The target was a protease inhibitor I42 family protein from *Mucilaginibacter*, and the binder was a nanobody; residues are numbered sequentially along each chain.

Target sequence: MKLIYKCTCIIACLAIMSCHKDKNTGDSAIKQLTSTDSGSTATVSMGQTISLTLGNPGDGGYQFNDPKYNSSVLTLVSHKENVGVHAGMIGDFGKDIWTFTAKGSGTTTLEVTAHRGNTEIISMFSNQIVVK

Starting nanobody, the first reference: QVQLVESGGGLVQPRGSLRLSCAASGFGQNPVMNSWYRQAPGKEREMVSTIFNGFDLKNYSDSVKGRFTISRDNAKNTVYLHMNSLKPEDTAVYYCNAFLGDEDPWGQGTQVTVSS

Here is the predicted structure of the unmutated complex.
Amino acid sequence: MKLIYKCTCIIACLAIMSCHKDKNTGDSAIKQLTSTDSGSTATVSMGQTISLTLGNPGDGGYQFNDPKYNSSVLTLVSHKENVGVHAGMIGDFGKDIWTFTAKGSGTTTLEVTAHRGNTEIISMFSNQIVVK
Amino acid sequence: QVQLVESGGGLVQPRGSLRLSCAASGFGQNPVMNSWYRQAPGKEREMVSTIFNGFDLKNYSDSVKGRFTISRDNAKNTVYLHMNSLKPEDTAVYYCNAFLGDEDPWGQGTQVTVSS
């Protein structure tokens, strides 16, 4: 924060002018996850929103499967498909965005797979979500 | 201020090779995927190849499978398209694209011309 850094020495002598921000709202911030977070652990607070963004693999013939997670820990709020697709382009499938709410304390694996044809399944995302 | 700059295009003989580069700057986060598209005169812009970041998944159009290879150097924020066994049908302007959360920037394009 700009003010935090600039209130140090000189402004500290005028501490009355400091904007004191004791209350954080970081736990209400949306937890943003992408494919680069896969294989790690994300910790969130009860009621926090989690947004997962993955590139849509439809240009290789893949379709996403529904996410797998413990429904006692997370609630799926929405799934927006093919975000950012441009008209007049061949093979543009954009990205998909899933939104979850942290429903209950505990731990779940959040997993997204995709399929191509009847038998091919690939992993697109796998992360542990810890709700405290 | 996210920018993508393509380079490496040019004139090449049939069955020749070319390496295109797409250098990114101004990125606050890594893209979820990077793509190469191409557009020949009078045709729609079409996907050539996509690399999905965080996984080793790479997709190719049928017309380039086995001839083109996409790769990414994360340290340089640069995506490459290695093009081998080039054909006159590969003549096009090649564009790179990145998908970042709420932005999907494009480069200005680099011309590839394969002589007939």
């Amino acid at each position: 924060m700009k003010l935090i850094y600039k209130c140090t020495c000189i402004i500290a002598c005028l501490a009355i002018m400091s904007c004191h921000k004791d209350k954080n709202t970081g736990d209400s911030a949306i937890k943003q996850l992408t494919s680069t977070d896969s294989g790690s652990t994300a910790t969130v607070s009860m009621g926090q929103t989690i947004s997962l963004t993955l590139g849509n693999p439809g240009d290789g013939g893949y379709q996403f499967n529904d996410p797998k997670y413990n429904s006692s820990v997370l609630t799926l709020v929405s799934h927006k498909e093919n975000v950012g697709v441009h008209a007049g382009m061949i093979g543009d499938f954009g990205k998909d965005i899933w939104t979850f709410t942290a429903k209950g304390s505990g731990t779940t694996t959040l997993e997204v797979t995709a399929h191509r044809g009847n038998t091919e399944i690939i992993s697109m995302f796998s992360n542990q979500i810890v709700v405290k | 201020q996210v920018q993508l700059v393509e380079s490496g295009g040019g004139l090449v003989q049939p069955r020749g090779s070319l390496r295109l580069s797409c250098a990114a700057s101004g990125f606050g986060q890594n893209p979820v995927m990077n793509s190469w598209y191409r557009q020949a005169p009078g045709k729609e812009r079409e996907m050539v190849s996509t690399i999905f970041n965080g996984f080793d998944l790479k997709n190719y159009s049928d017309s380039v499978k086995g001839r083109f290879t996409i790769s990414r150097d994360n340290a340089k924020n640069t995506v490459y398209l290695h093009m081998n066994s080039l054909k006159p049908e590969d003549t096009a302007v090649y564009y790179c694209n990145a998908f970042l959360g709420d932005e999907d920037p494009w480069g200005q394009g680099t011309q590839v011309t394969v002589s007939s």

All structures and contacts described here were computed, and each mutation's effect was inferred by comparing a structure prediction model's assessments of the interface, not by measuring binding.

### Trial 1: F99Q

Phe99, in CDR3, was replaced by glutamine. The F99Q variant was expected to be a much stronger binder than the starting design, and it became the reference. Phe99 had lain against the target's Gly94 and Lys95. Gln99 still touched Lys95 and also formed a hydrogen bond with it. A plausible reason is that a polar amide suits a charged lysine better than a purely hydrophobic ring does.

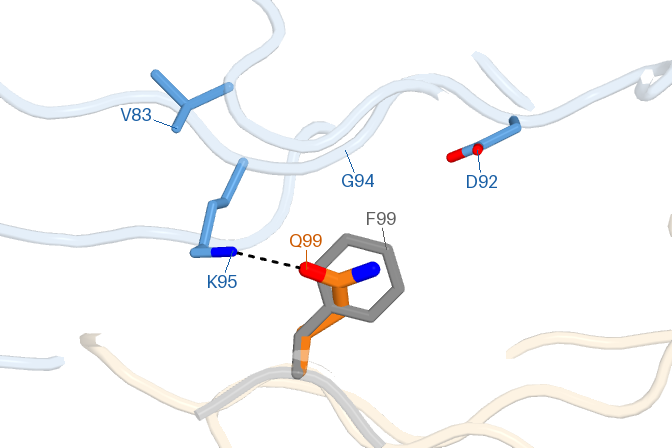
Trial 1, F99Q: the old side chain is gray, the new one orange, and the target's residues, including Gly94 and Lys95, blue. Dashes in these pictures mark polar contacts in a single prediction; the text goes by what most predictions agree on, which may be fewer bonds.

### Trial 2: F52Y

The second mutation, F52Y, added a hydroxyl group to an aromatic residue in CDR2. It was predicted to be strongly damaging, so the reference was unchanged. Phe52 had rested against the target's Gly55, Asn56 and Pro57. Tyr52 kept all three contacts, and its side chain gained hydrogen bonds to the backbone of Asn56 and to Asp59. The contacts therefore do not explain the predicted loss; on their own they would have suggested a gain.

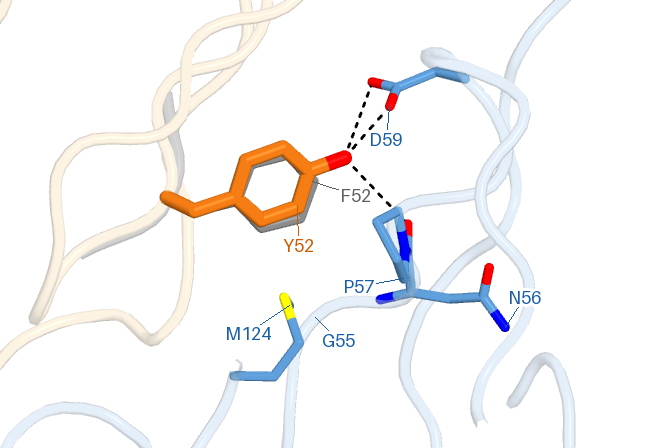
Trial 2, F52Y, with the target's Gly55, Asn56, Pro57 and Asp59 among the residues drawn.

### Trial 3: F55N and D104Y

Two mutations were made together: F55N in CDR2 and D104Y in CDR3. Predicted affinity fell far below that of the reference, which was retained. Phe55 had touched the target's Ser35, Ser123 and Met124, while Asp104 had formed a salt bridge with Lys95. The variant could not be placed reliably on the target, so its new contacts are unknown. The pair removed both a hydrophobic side chain near Met124 and a negative charge facing a lysine. Either change could have contributed, and this trial cannot separate them.

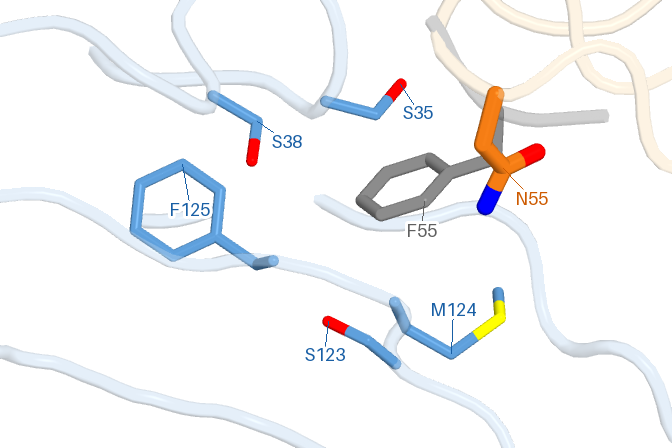
Trial 3, showing F55N laid onto the earlier design's pose, near the target's Ser35, Ser123 and Met124.

### Trial 4: P31K and N53H

This trial combined P31K in CDR1 with N53H in CDR2. The double variant was expected to be a much weaker binder, and neither mutation was carried forward. In the reference, Pro31 came only marginally close to the target's Thr36, whereas the backbone of Asn53 formed a hydrogen bond with Ser35. No dependable position was predicted for the variant. Because the Asn53 bond came from the backbone, losing the asparagine side chain does not directly account for the result, and the cause remains open.

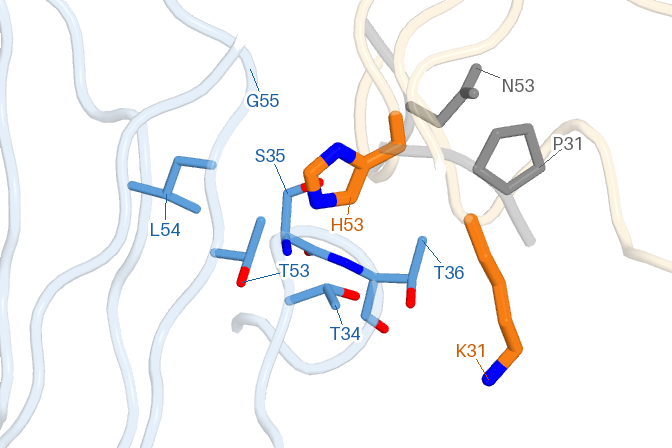
Trial 4, P31K and N53H laid onto the earlier design's pose, near the target's Ser35 and Thr36.

### Trial 5: F52S

Position 52 was changed again, this time from phenylalanine to serine. F52S brought a large predicted loss, and Phe52 stayed in the reference. The phenylalanine had covered the target's Gly55, Asn56 and Pro57; with serine, the model gave no trustworthy placement of the binder. Serine is small and polar, so the likeliest reason is the loss of the broad hydrophobic surface that the ring had provided.

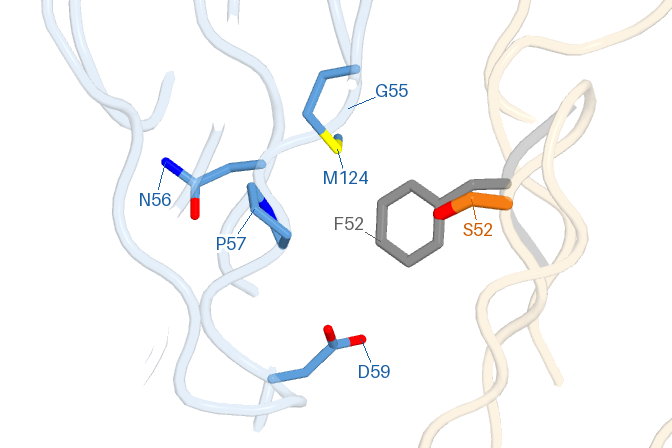
Trial 5, F52S, with the target's Gly55, Asn56 and Pro57 among the residues drawn.

### Trial 6: V32Y and F55I

Here V32Y in CDR1 was paired with F55I in CDR2. The pair was predicted to be highly advantageous, and both mutations entered the reference. Val32 had touched only the target's Thr34. Tyr32 reached Thr34, Thr53 and Gly55, and its backbone formed a hydrogen bond with Ser35. Ile55 kept the contact with Met124 but lost those with Ser35 and Ser123.

There were losses elsewhere: Met33 no longer touched Gly94, Tyr37 no longer touched Asp92, and the hydrogen bond from Gln99 to Lys95 disappeared. The wider contact made by Tyr32 may have outweighed them, but the trial does not divide the credit between the two mutations.

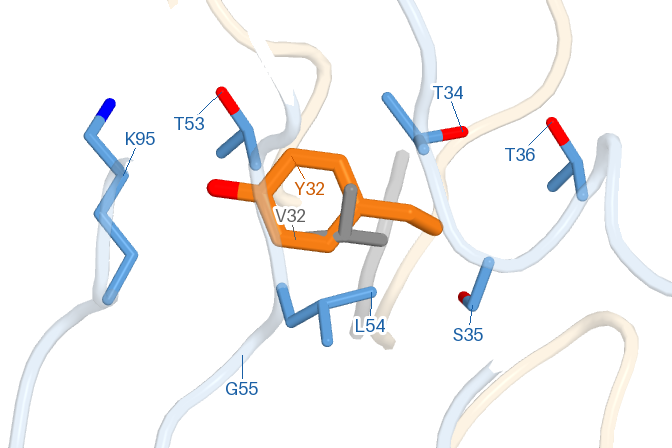
Trial 6, showing V32Y beside the target's Thr34, Ser35, Thr53 and Gly55.

### Trial 7: G101S

G101S placed a small polar side chain in CDR3. It was predicted to be tolerated, with affinity about level with the reference, and was not carried forward. The backbone of Gly101 had formed a hydrogen bond with the target's Lys95. That bond was absent with Ser101, which made only a slight approach to Thr34. The bond may therefore have mattered little to the prediction.

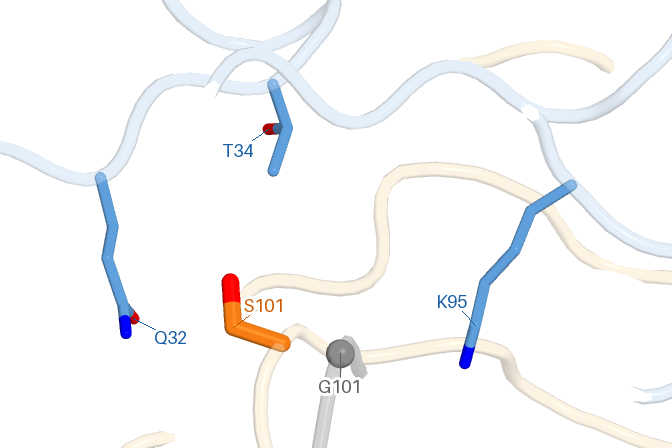
Trial 7, G101S, with the target's Gln32, Thr34 and Lys95.

### Trial 8: T50G

At position 50, in CDR2, threonine was replaced by glycine. The T50G variant was expected to be a much weaker binder, so Thr50 was kept. Thr50 had formed a hydrogen bond with the target's Asp59, while Gly50 made no lasting contact with the target. Glycine has no side chain with which to replace that bond, and this is the simplest explanation for the predicted loss.

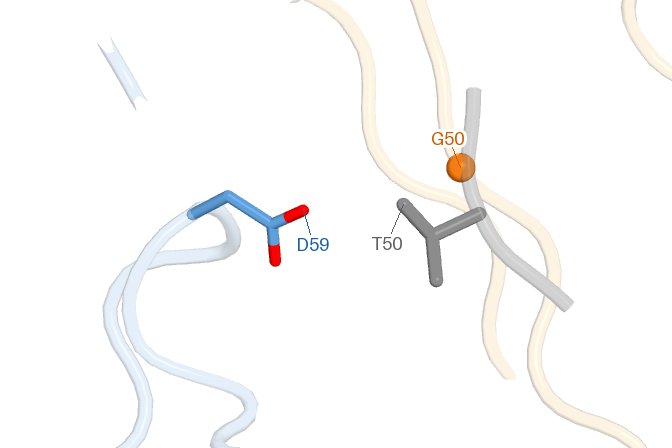
Trial 8, T50G, facing the target's Asp59.

### Trial 9: Y32F and I55N

Two positions altered in the sixth trial were changed again, through Y32F in CDR1 and I55N in CDR2. The combination was predicted to be severely damaging, and the reference stood. Tyr32 had touched the target's Thr34, Thr53 and Gly55, with a backbone hydrogen bond to Ser35, and Ile55 had touched Met124. The predicted pose was too uncertain to show what replaced these contacts. Polar asparagine is a poor match for hydrophobic Met124, but the share due to each mutation was not resolved here.

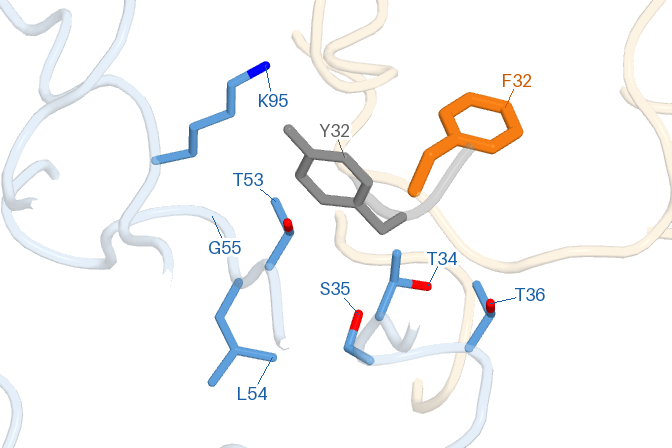
Trial 9, showing Y32F laid onto the earlier design's pose, near the target's Thr34, Thr53 and Gly55.

### Trial 10: Y32F and G54I

Y32F was next combined with G54I, also in CDR2. Predicted affinity again dropped sharply, and neither mutation was adopted. Gly54 had come only slightly near the target's Ser35, Thr36 and Ser38, while Tyr32 had made the contacts already described. The variant had no reliable pose. A bulky hydrophobic isoleucine may fit poorly beside these small polar residues, though the effect of G54I cannot be told apart from that of Y32F.

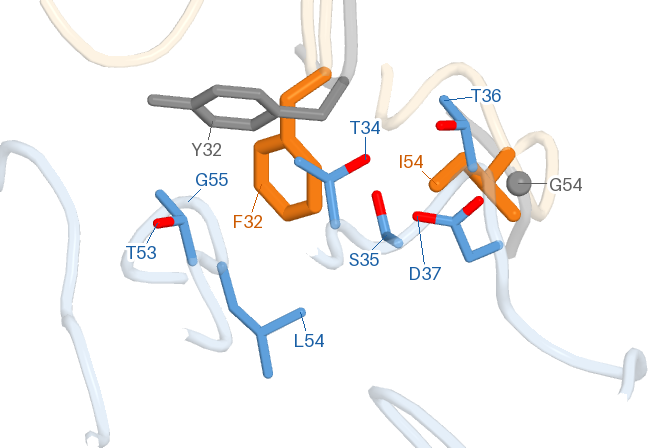
Trial 10, Y32F and G54I laid onto the earlier design's pose, with the target's Thr34, Ser35 and Thr36 among the residues drawn.

### Trial 11: P31L and G54T

This variant carried P31L in CDR1 and G54T in CDR2. It was expected to bind much more weakly than the reference, which was unchanged. Leu31, like Pro31, made only a marginal approach to the target's Thr36. Thr54 gained contacts with Ser35 and Thr36, and its side chain formed a hydrogen bond to the backbone of Ser35. In exchange, the backbone hydrogen bonds from Tyr32 and Asn53 to Ser35 were lost, as was Tyr32's contact with Thr53. The new bond may not have compensated for this disruption, whichever mutation caused it.

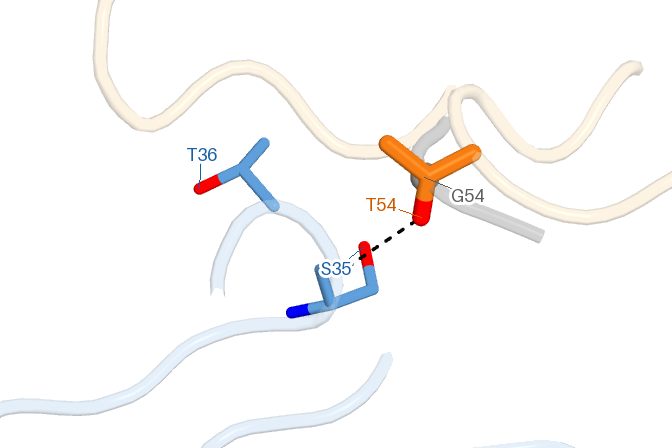
Trial 11, showing G54T beside the target's Ser35 and Thr36.

### Trial 12: T50H and L57W

Two CDR2 residues were enlarged together, through T50H and L57W. The result was a large predicted loss, and both original residues were retained. Thr50 had formed a hydrogen bond with the target's Asp59, and Leu57 had lain against Tyr62, Ile122 and Met124. No confident arrangement was found for the variant. The two larger side chains may have been too bulky for this part of the interface, but their effects were not separated.

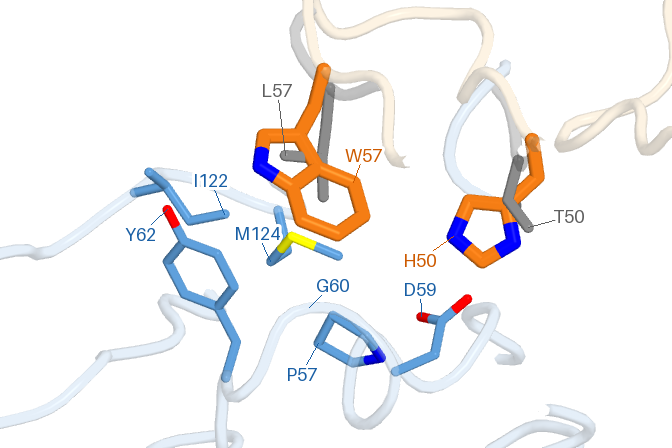
Trial 12, T50H and L57W, with the target's Asp59, Tyr62, Ile122 and Met124 among the residues drawn.

### Trial 13: Y32D

Y32D replaced the CDR1 tyrosine with a small, negatively charged residue. It was predicted to be strongly damaging, and Tyr32 remained. Asp32 kept the contact with the target's Thr34, added a hydrogen bond to it, and preserved the backbone hydrogen bond to Ser35. Contacts with Thr53 and Gly55 were lost, while the binder's Asp104 gained a hydrogen bond to His86. The loss of the broad aromatic surface is the likeliest reason, since the backbone bond survived.

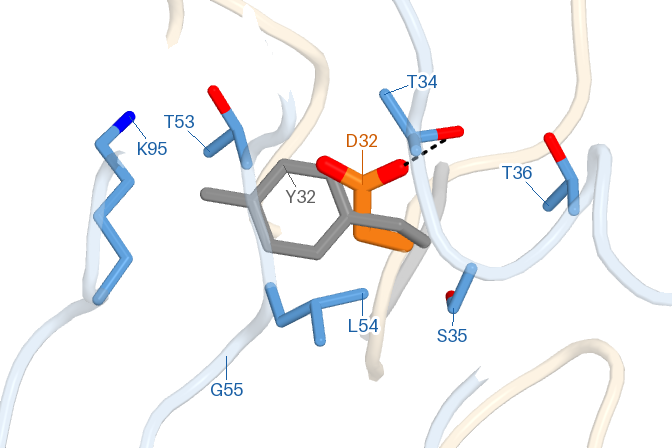
Trial 13, Y32D, near the target's Thr34, Ser35, Thr53 and Gly55.

### Trial 14: Y32F

Y32F was then tested alone, removing only the tyrosine's hydroxyl group. The variant was expected to be a much weaker binder, and the mutation was rejected. Tyr32's contacts with the target's Thr34, Thr53 and Gly55, and its backbone bond to Ser35, could not be confirmed for Phe32 because the pose was unreliable. No side-chain hydrogen bond had been seen for Tyr32, so the contacts do not explain so large an effect. They suggest only that an aromatic ring without the polar group was not enough.

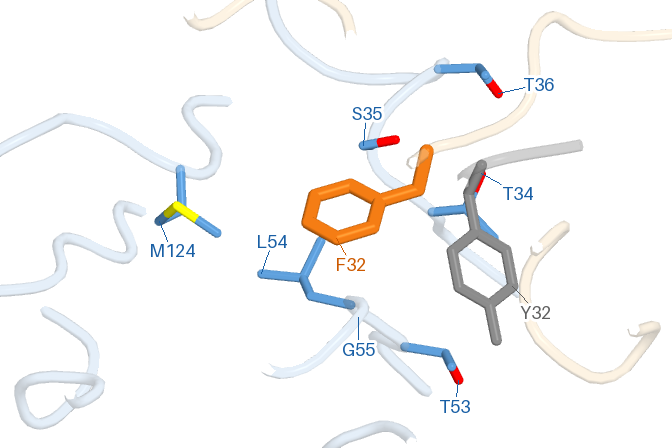
Trial 14, Y32F, with the target's Thr34, Ser35, Thr53 and Gly55 among the residues drawn.

### Trial 15: I55V

The last mutation, I55V, shortened a hydrophobic side chain in CDR2. Predicted affinity was essentially unchanged, and Ile55 was kept. Both residues touched the target's Met124. Valine is slightly smaller but equally nonpolar, which probably explains why the exchange made little difference.

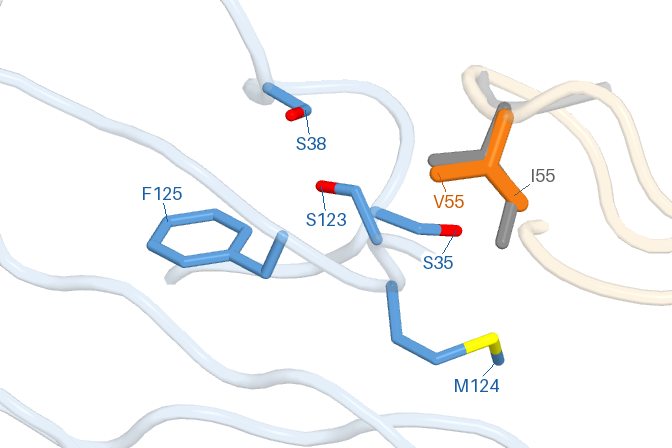
Trial 15, I55V, near the target's Met124.

### The final design

The best design overall was the reference set in the sixth trial, which carried F99Q, V32Y and F55I. It was predicted to bind far more strongly than the starting nanobody.

Final nanobody: QVQLVESGGGLVQPRGSLRLSCAASGFGQNPYMNSWYRQAPGKEREMVSTIFNGIDLKNYSDSVKGRFTISRDNAKNTVYLHMNSLKPEDTAVYYCNAQLGDEDPWGQGTQVTVSS

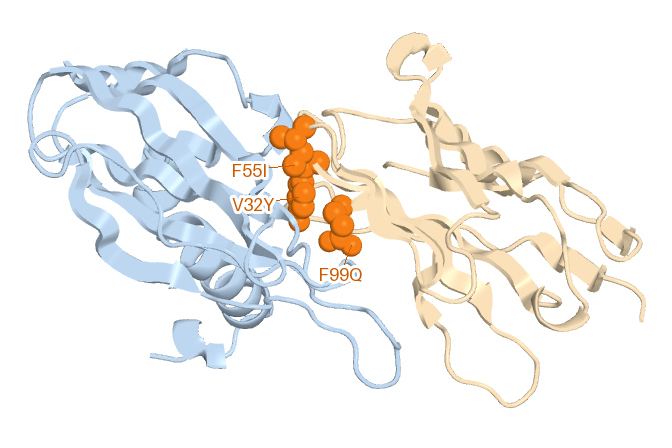
The whole final complex, with the target pale blue, the binder pale orange and the side chains that differ from the start shown as orange spheres.

### What this target wants from a binder

The predictions favored a tyrosine at position 32, beside the target's Thr34, Thr53 and Gly55. Phenylalanine and aspartate each fared much worse there, so both the ring and its polar group appeared to matter. At position 52 they favored phenylalanine against Gly55, Asn56 and Pro57; serine and even tyrosine were predicted to be damaging.

Near Met124, position 55 suited a modest hydrophobic residue, with isoleucine and valine about equal. Asparagine there failed only in company with other mutations. Threonine at position 50, bonded to Asp59, was clearly preferred to glycine. Leu57 was best left in place, although its replacement by tryptophan was never tested alone.

Around Lys95, glutamine at position 99 was favored over phenylalanine, though its hydrogen bond was absent from the final model. Asp104 offered a charge complementary to the lysine, but its importance was not isolated. Position 101 accepted glycine or serine.

The predictions advised against adding bulk at Gly54 or altering Pro31 and Asn53, with the reservation that these changes were tested only in pairs. They also showed that an extra hydrogen bond did not guarantee a predicted gain.